The target is a bacterial HEAT repeat domain-containing protein.

Target sequence: MKTTLSAALICLFLSTPAMSRPLDPAPLDASQFNLGLVGFAGEISPAERHLEAMLRRPEANAVLLSVIDDPRRSPVAKLYALCGLKRMGSGGYEAALVKLRGFEGQVSVMLGDQMFQEDIREAADRIENLECSEGG

Starting nanobody (VHH), numbered sequentially along the chain: QVQLVESGGGMVQPGGSLRLSCAASGFSVSDYSLSWVRRAPGKGPEWVSYISKRGSKQLYADSVKGRFTISRDNAKNTLYLQMNSLKPEDTALYYCARSWFSRRMRKYWGQGTQVTVSS

Predicted structure:
């Protein structure tokens, strides 16, 4: 019951830390709501890449629903959350869509290499319009 | 079956005008935001113009702003692009599309209509 039990306890502690980390939606609070290839280089935005990483986690549905309902999350984060809910076929997608269609205001978006302001409700309509259906 | 058919292209001298049409079938254009995209010889696709689903926003690439006008007729299930003051750099195959943003854009584009601007 000496040094071997201590080594076994140390190994158990080392095997758990990565899987317990909470899924963080904060990177979805980007300055622009961009989907697909944007800019001169045609790159996926950092926020969309973060969303794709979130969708690989089992808790994604609950976290994205919480973003929709959190009044302190930006409209951009809520639009990315709506996209994620659609991609995963969430039962909460339709309710989230209705909620975003009730918002007033604009978000910055990029079309080709140019930046525009888009009504939040029209951005939500674009998500319904087959965007975010890829990846299943 | 979803189909988009572009028409109205042709040859025109610089300064001329053309009106492109995009007839949709198998879906209602009123349910979608719509775009015009062009592909010049030897180049990748370039976004040209966009009209929102609700119709409240019409957007244009800087290269065509003030010269091109996008419009839609939901009753005829048709998208339009009025092109005025045409320049040689407008020479391209023009497509209408339901989404510019899809990585699988080919499924949502028509066959295209050729516009050639030369003296």

All structures and effects reported here are computed rather than measured, each effect resting on a model's assessment of the predicted interface.

## Design 1: K57Q

From what the model says, K57Q in CDR2 likely enhances binding. The starting nanobody cannot be placed reliably on the target, whereas in the mutant Q57 hydrogen-bonds to the backbone of target Q117 and D119. An amide both donates and accepts hydrogen bonds, which may suit exposed backbone better than lysine does. The mutant becomes the working design.

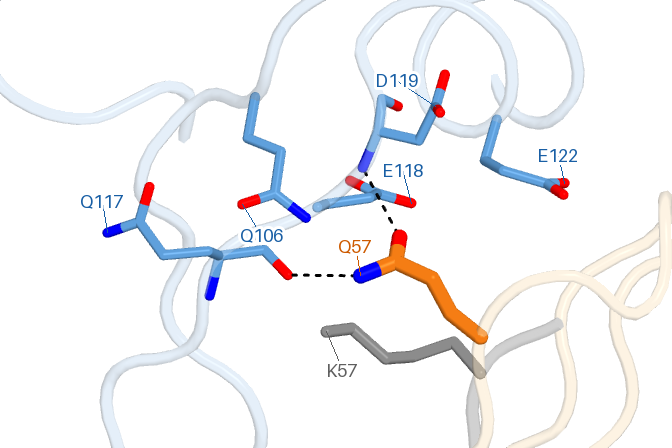
K57Q near target Q117, E118 and D119, with the old side chain gray, the new one orange and target residues blue. In every panel, a dashed line is a polar contact in that particular model; a bond that most other predictions lack is treated as absent in the text.

## Design 2: S33K

The S33K substitution in CDR1 sharply reduces predicted affinity. S33 only grazes target R126, and with lysine the model finds no dependable binding mode. A long, positive side chain may be both crowded and repelled here.

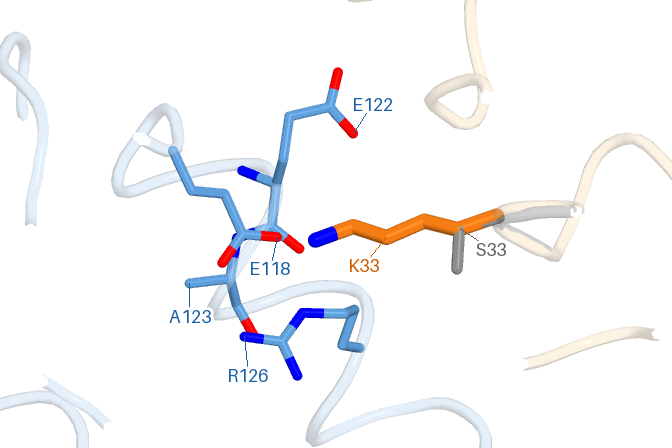
S33K overlaid on the earlier pose, with target E118, E122 and R126.

## Design 3: R54N

Owing to R54N in CDR2, the modelled complex weakens greatly. R54 forms a salt bridge with target D125, rests against target E122 and hydrogen-bonds to it through the backbone. Asparagine lacks the charge and reach for that bridge, which may be why the binding mode becomes uncertain.

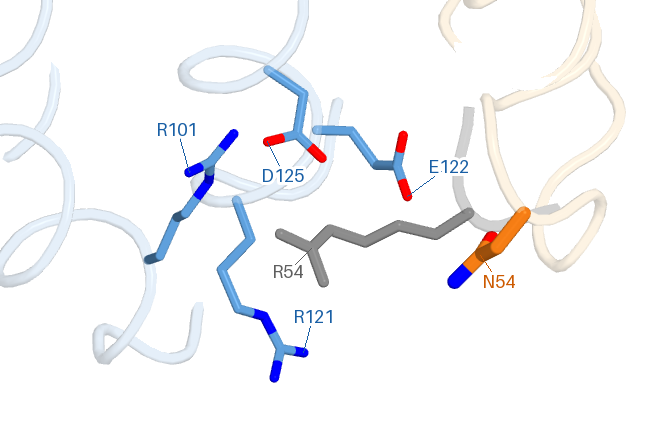
R54N with target R101, E122 and D125.

## Design 4: R54S

Versus the working design, R54S is predicted to bind far worse. Serine also forfeits the bridge to target D125, and no clear pose emerges. In this background, arginine's contacts appear to outweigh any repulsion from nearby target R101.

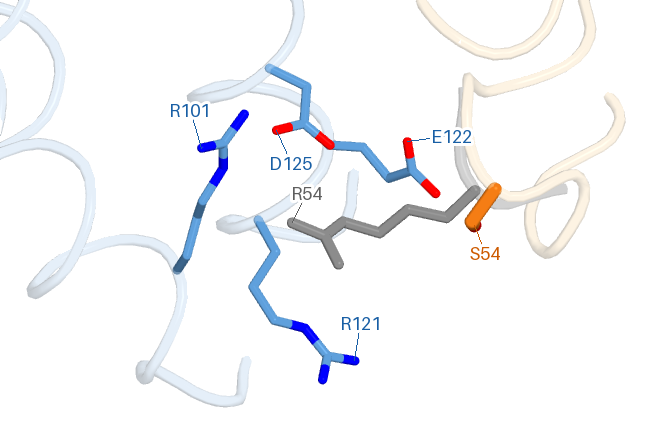
R54S overlaid on the earlier pose, with target R101, E122 and D125.

## Design 5: S33D, R54S, S56T

According to the model, combining S33D, R54S and S56T likely diminishes binding severely. The original S33 and S56 lightly touch target R126 and E122, respectively, while the mutant has no settled placement. R54S alone is similarly damaging, so little can be inferred about its companions.

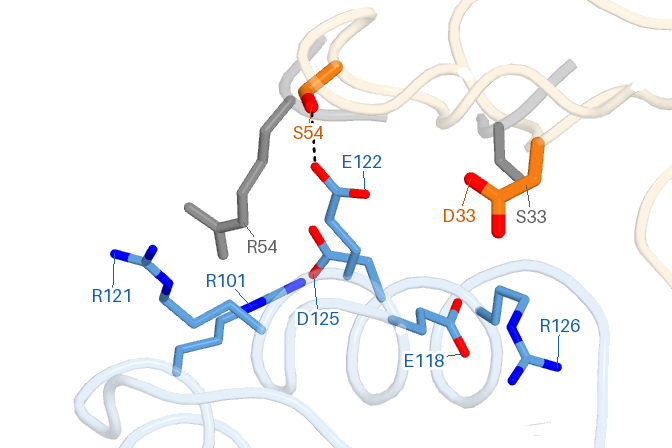
R54S and S33D with target E122, D125 and R126.

## Design 6: Y50E

The Y50E substitution in CDR2 greatly reduces predicted affinity. Y50 lies against target L111 and hydrogen-bonds to target E118. Glutamate removes the ring and would bring a negative charge toward that acid, either of which could explain the loss of a defined pose.

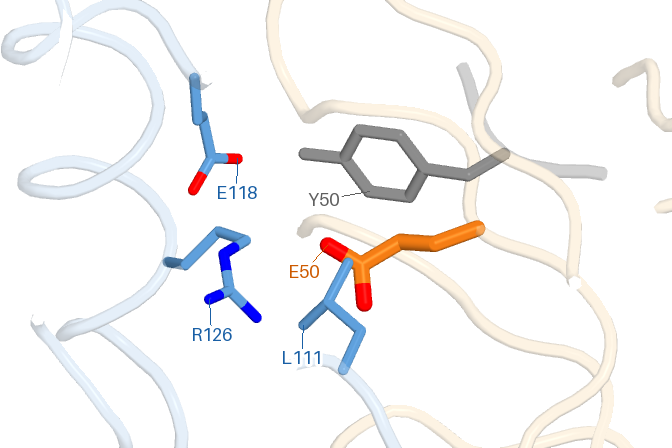
Y50E with target L111, E118 and R126.

## Design 7: S33K, K53F, L59H, R98S

With S33K, K53F, L59H and R98S together, the computed complex weakens drastically. In the working design, K53 forms a salt bridge with target D125, L59 meets target F116, and R98 in CDR3 meets target L130. The mutant cannot be positioned reliably, but S33K alone has that effect, leaving the cost of the others unknown.

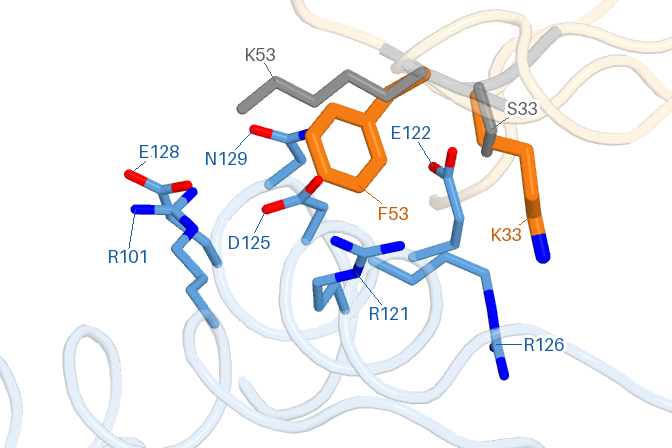
K53F and S33K overlaid on the earlier pose, with target E122, D125 and R126.

## Design 8: L59W

Versus the working design, which still carries only K57Q, L59W in CDR2 is predicted to bind better. Leucine contacts only target F116, whereas tryptophan spreads across target V109, F116, Q117 and E118. Its broad ring probably covers these partly hydrophobic strands more fully. The binder's framework also gains hydrogen bonds to target Q114, from D62 and the backbone of Y60. L59W is carried forward.

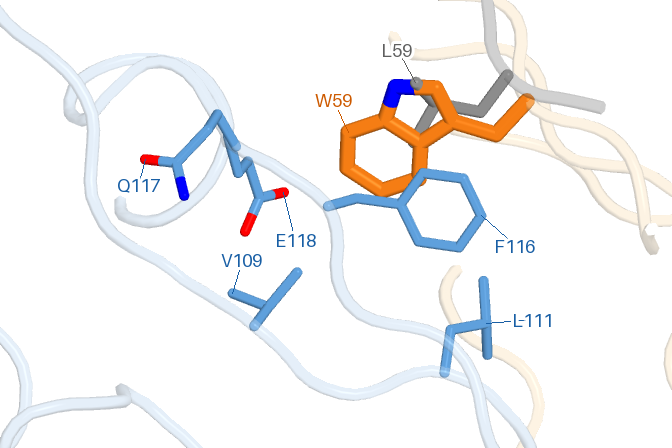
L59W with target V109, L111, F116, Q117 and E118.

## Design 9: S99G

From what the model says, S99G in CDR3 likely has little effect on binding. Serine's packing against target L130 gives way to a glancing contact with target E131, to which the backbone of binder W100 now hydrogen-bonds. Loss and gain may cancel, and the working design is unchanged.

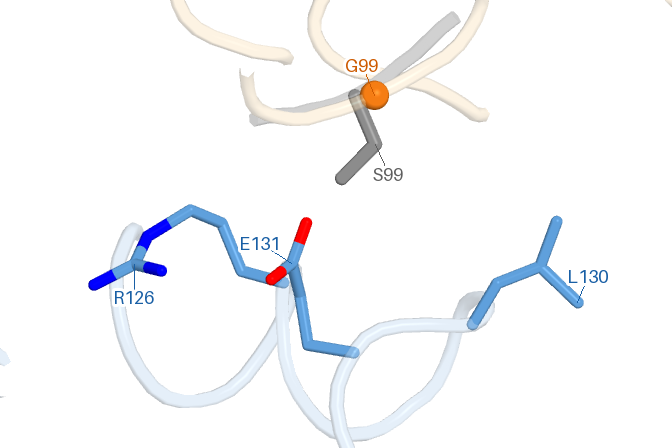
S99G with target R126, L130 and E131.

## Design 10: R54Y, S99E, W100S

The R54Y, S99E and W100S substitutions together reduce predicted affinity steeply. They remove the charge that pairs with target D125, put an acid beside target L130, and strip away the CDR3 ring covering target V109, L111 and R126. No convincing pose remains, and the contributions cannot be separated.

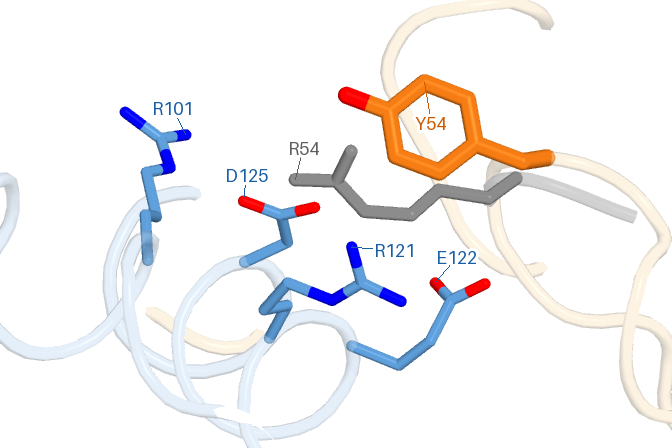
R54Y overlaid on the earlier pose, with target R101, E122 and D125.

## Design 11: S52T, S99G, W100F, R103K

Owing to S52T, S99G, W100F and R103K collectively, the modelled complex strengthens. T52 in CDR2 keeps serine's hydrogen bond and packing with target E122, and F100 meets target V109, L111 and R126 as tryptophan does. G99 gives up the contact with target L130, binder position 103 has no stable partner before or after, and binder W59 loses touch with target Q117. These contacts do not explain the gain, and no single mutation can be credited. All four enter the working design.

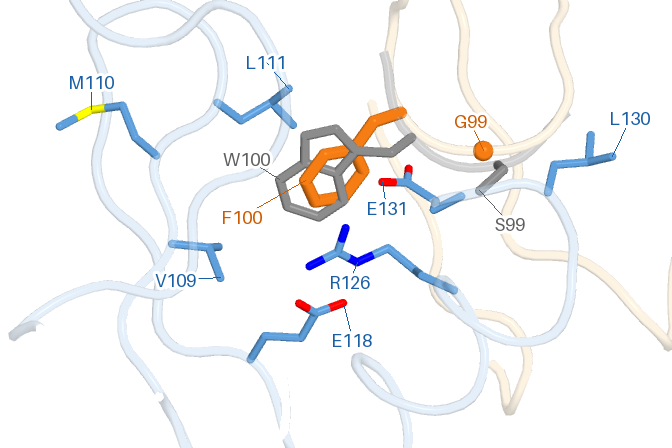
W100F and S99G with target V109, L111, R126 and L130.

## Design 12: S33D, T52V, R54S, W59L

Versus the working design, the combination of S33D, T52V, R54S and W59L is expected to bind far worse. Its placement is unresolved, and several causes are plausible. D33 adds charge at the interface, V52 lacks the hydroxyl for target E122, S54 cannot form a salt bridge with target D125, and L59 offers less surface to the target's strands.

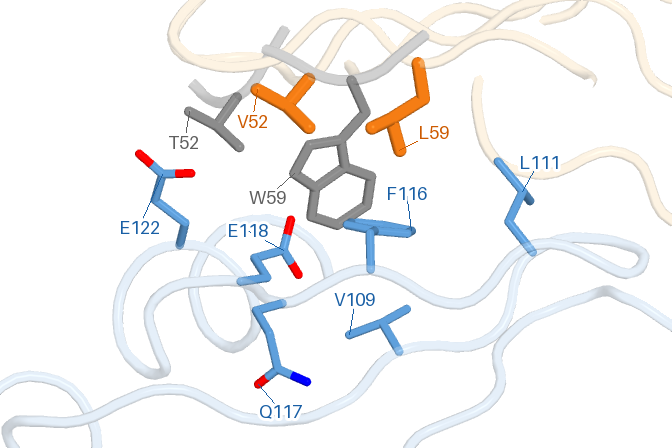
W59L and T52V with target V109, L111, F116 and E122.

## Design 13: S33D

The model indicates that S33D alone likely diminishes binding greatly. Although S33 brushes the positive target R126, aspartate yields no trustworthy pose. Since lysine is also damaging, the site may tolerate neither added bulk nor charge, and target E118 and E122 could further repel an acid.

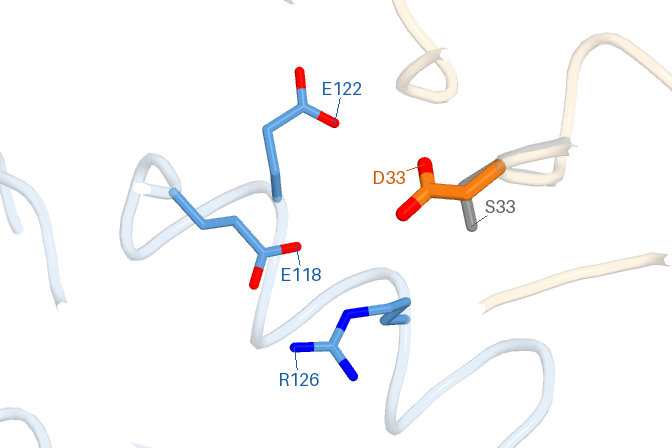
S33D with target E118, E122 and R126.

## Design 14: R54S, S56T, W59L

Together, the R54S, S56T and W59L substitutions strongly reduce predicted affinity. The pose remains defined, but CDR2 is less engaged. S54 hydrogen-bonds to target E122 without bridging to D125, T56 loses serine's hydrogen bond to target E122, and L59 retains target F116 but not V109, L111 or E118.

Elsewhere in the binder, T52, K53 and Q57 lose interactions with target E122, D125 and D119, respectively. New contacts from binder Y50 to target E118 and binder Y108 to target L130 apparently do not compensate.

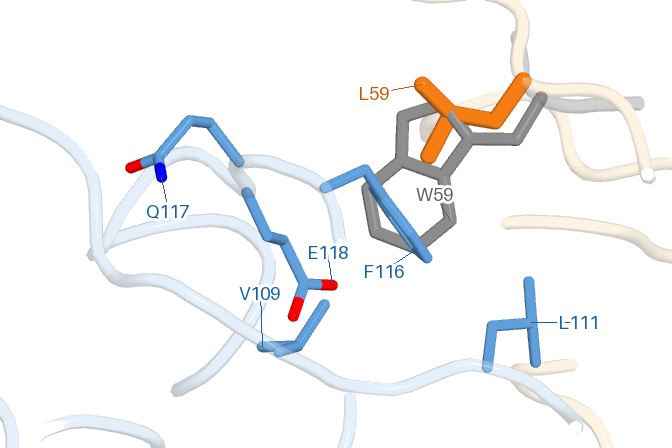
W59L with target V109, L111, F116 and E118.

## Design 15: V29I

With V29I in CDR1, the predicted complex stays about as stable as before. Neither side chain makes lasting contact with the target, so the extra carbon probably goes unfelt at the interface. The mutation is not retained.

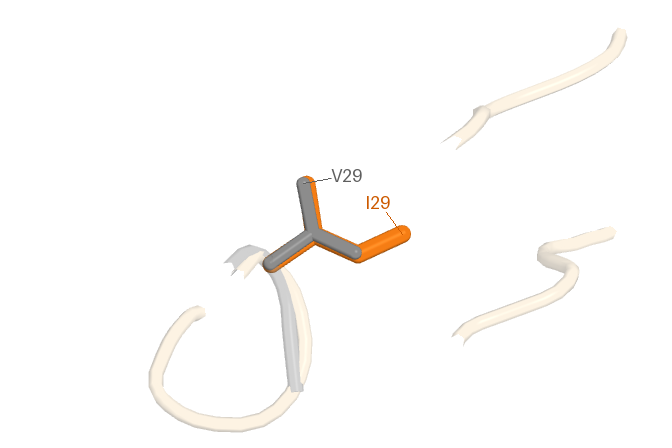
V29I, with no target residue near enough to be drawn.

## Design 16: F100D

Versus the working design, F100D is predicted to bind worse. Aspartate gains a salt bridge with target R126 and still touches target L111, but the ring's packing against target V109 and R126 disappears, as does the bridge from binder K53 to target D125. Aromatic coverage seems to be worth more here than a new charge pair.

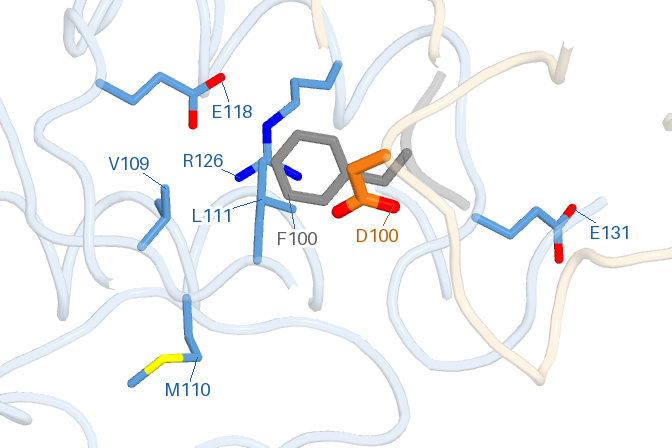
F100D with target V109, L111 and R126.

## Design 17: R54S

From what the model says, R54S in the present working design likely has no appreciable effect on binding. Serine hydrogen-bonds to target E122 and removes a positive charge near target R101, while the bridge to target D125 and the hydrogen bond from binder T52 to E122 are lost. R54 is kept.

The contrast with design 4 suggests that the mutations adopted since then make the arginine dispensable. It also implies that the loss in design 14 involves S56T, W59L or both, possibly in concert with R54S.

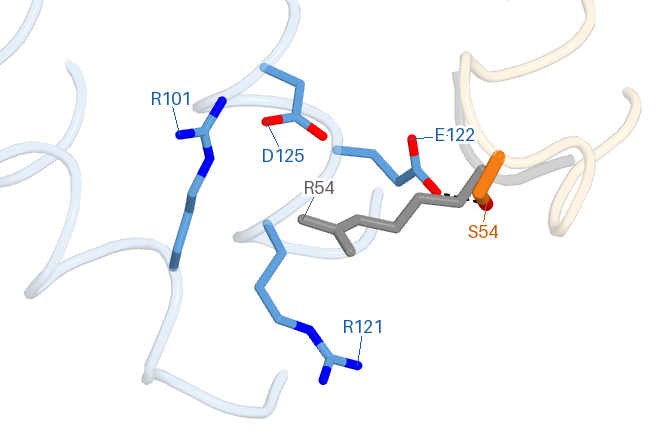
R54S with target R101, E122 and D125.

## Design 18: S33G, L34M, G55S

The S33G, L34M and G55S substitutions jointly enhance predicted affinity. In CDR1, G33 gives up the marginal contact with target R126, and position 34 has no steady target partner as either residue. In CDR2, S55 skims target E122 just as glycine does. The contacts offer no clear explanation, though a change in loop shape or internal packing is conceivable. All three mutations are retained.

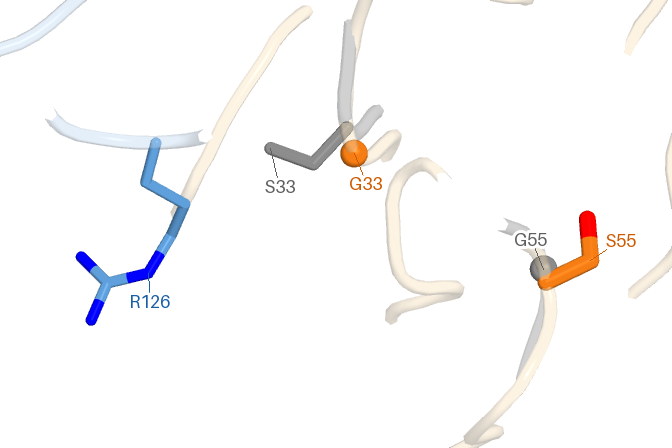
G55S and S33G with target R126.

## What the predictions favor

Design 18 is the best overall and is predicted to bind far better than the starting nanobody. It carries S33G, L34M, S52T, G55S, K57Q, L59W, S99G, W100F and R103K.

Final sequence: QVQLVESGGGMVQPGGSLRLSCAASGFSVSDYGMSWVRRAPGKGPEWVSYITKRSSQQWYADSVKGRFTISRDNAKNTLYLQMNSLKPEDTALYYCARGFFSKRMRKYWGQGTQVTVSS

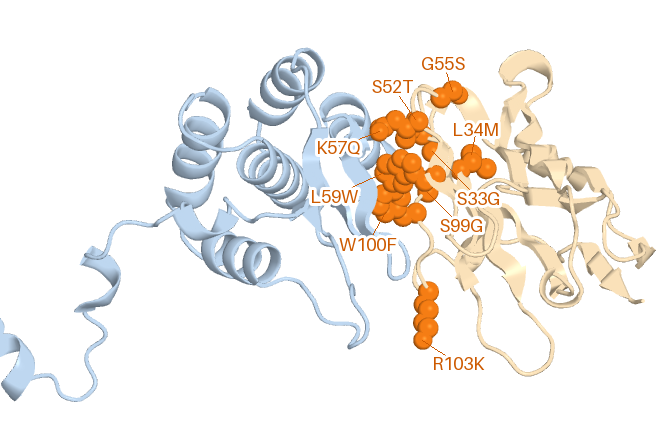
The final complex, with the target pale blue, the binder pale orange and side chains that differ from the start as orange spheres.

The predictions favor a binder that covers target V109, L111 and F116 with aromatic side chains, here W47, Y50, W59 and F100, and offers an amide at position 57 to the backbone of target Q117 and D119. Q57 and W59 have the clearest support, since each improves predicted binding as a single mutation.

Toward target E122 and D125, the favored CDR2 presents small hydroxyl-bearing residues at 52 and 56 and positive residues at 53 and 54, although serine can replace R54 once the rest of the interface has improved. At the margins, binder Y60 and D62 hydrogen-bond to target Q114, while binder D31, Y32 and R98 engage the target helix around N129 and L130.

The predictions favor keeping binder position 33 small and neutral, and they disfavor lysine or aspartate there, acids in place of the rings at 50 and 100, and the removal of several CDR2 contacts at once. A nearby opposite charge on the target is not in itself a reason to introduce a charged residue.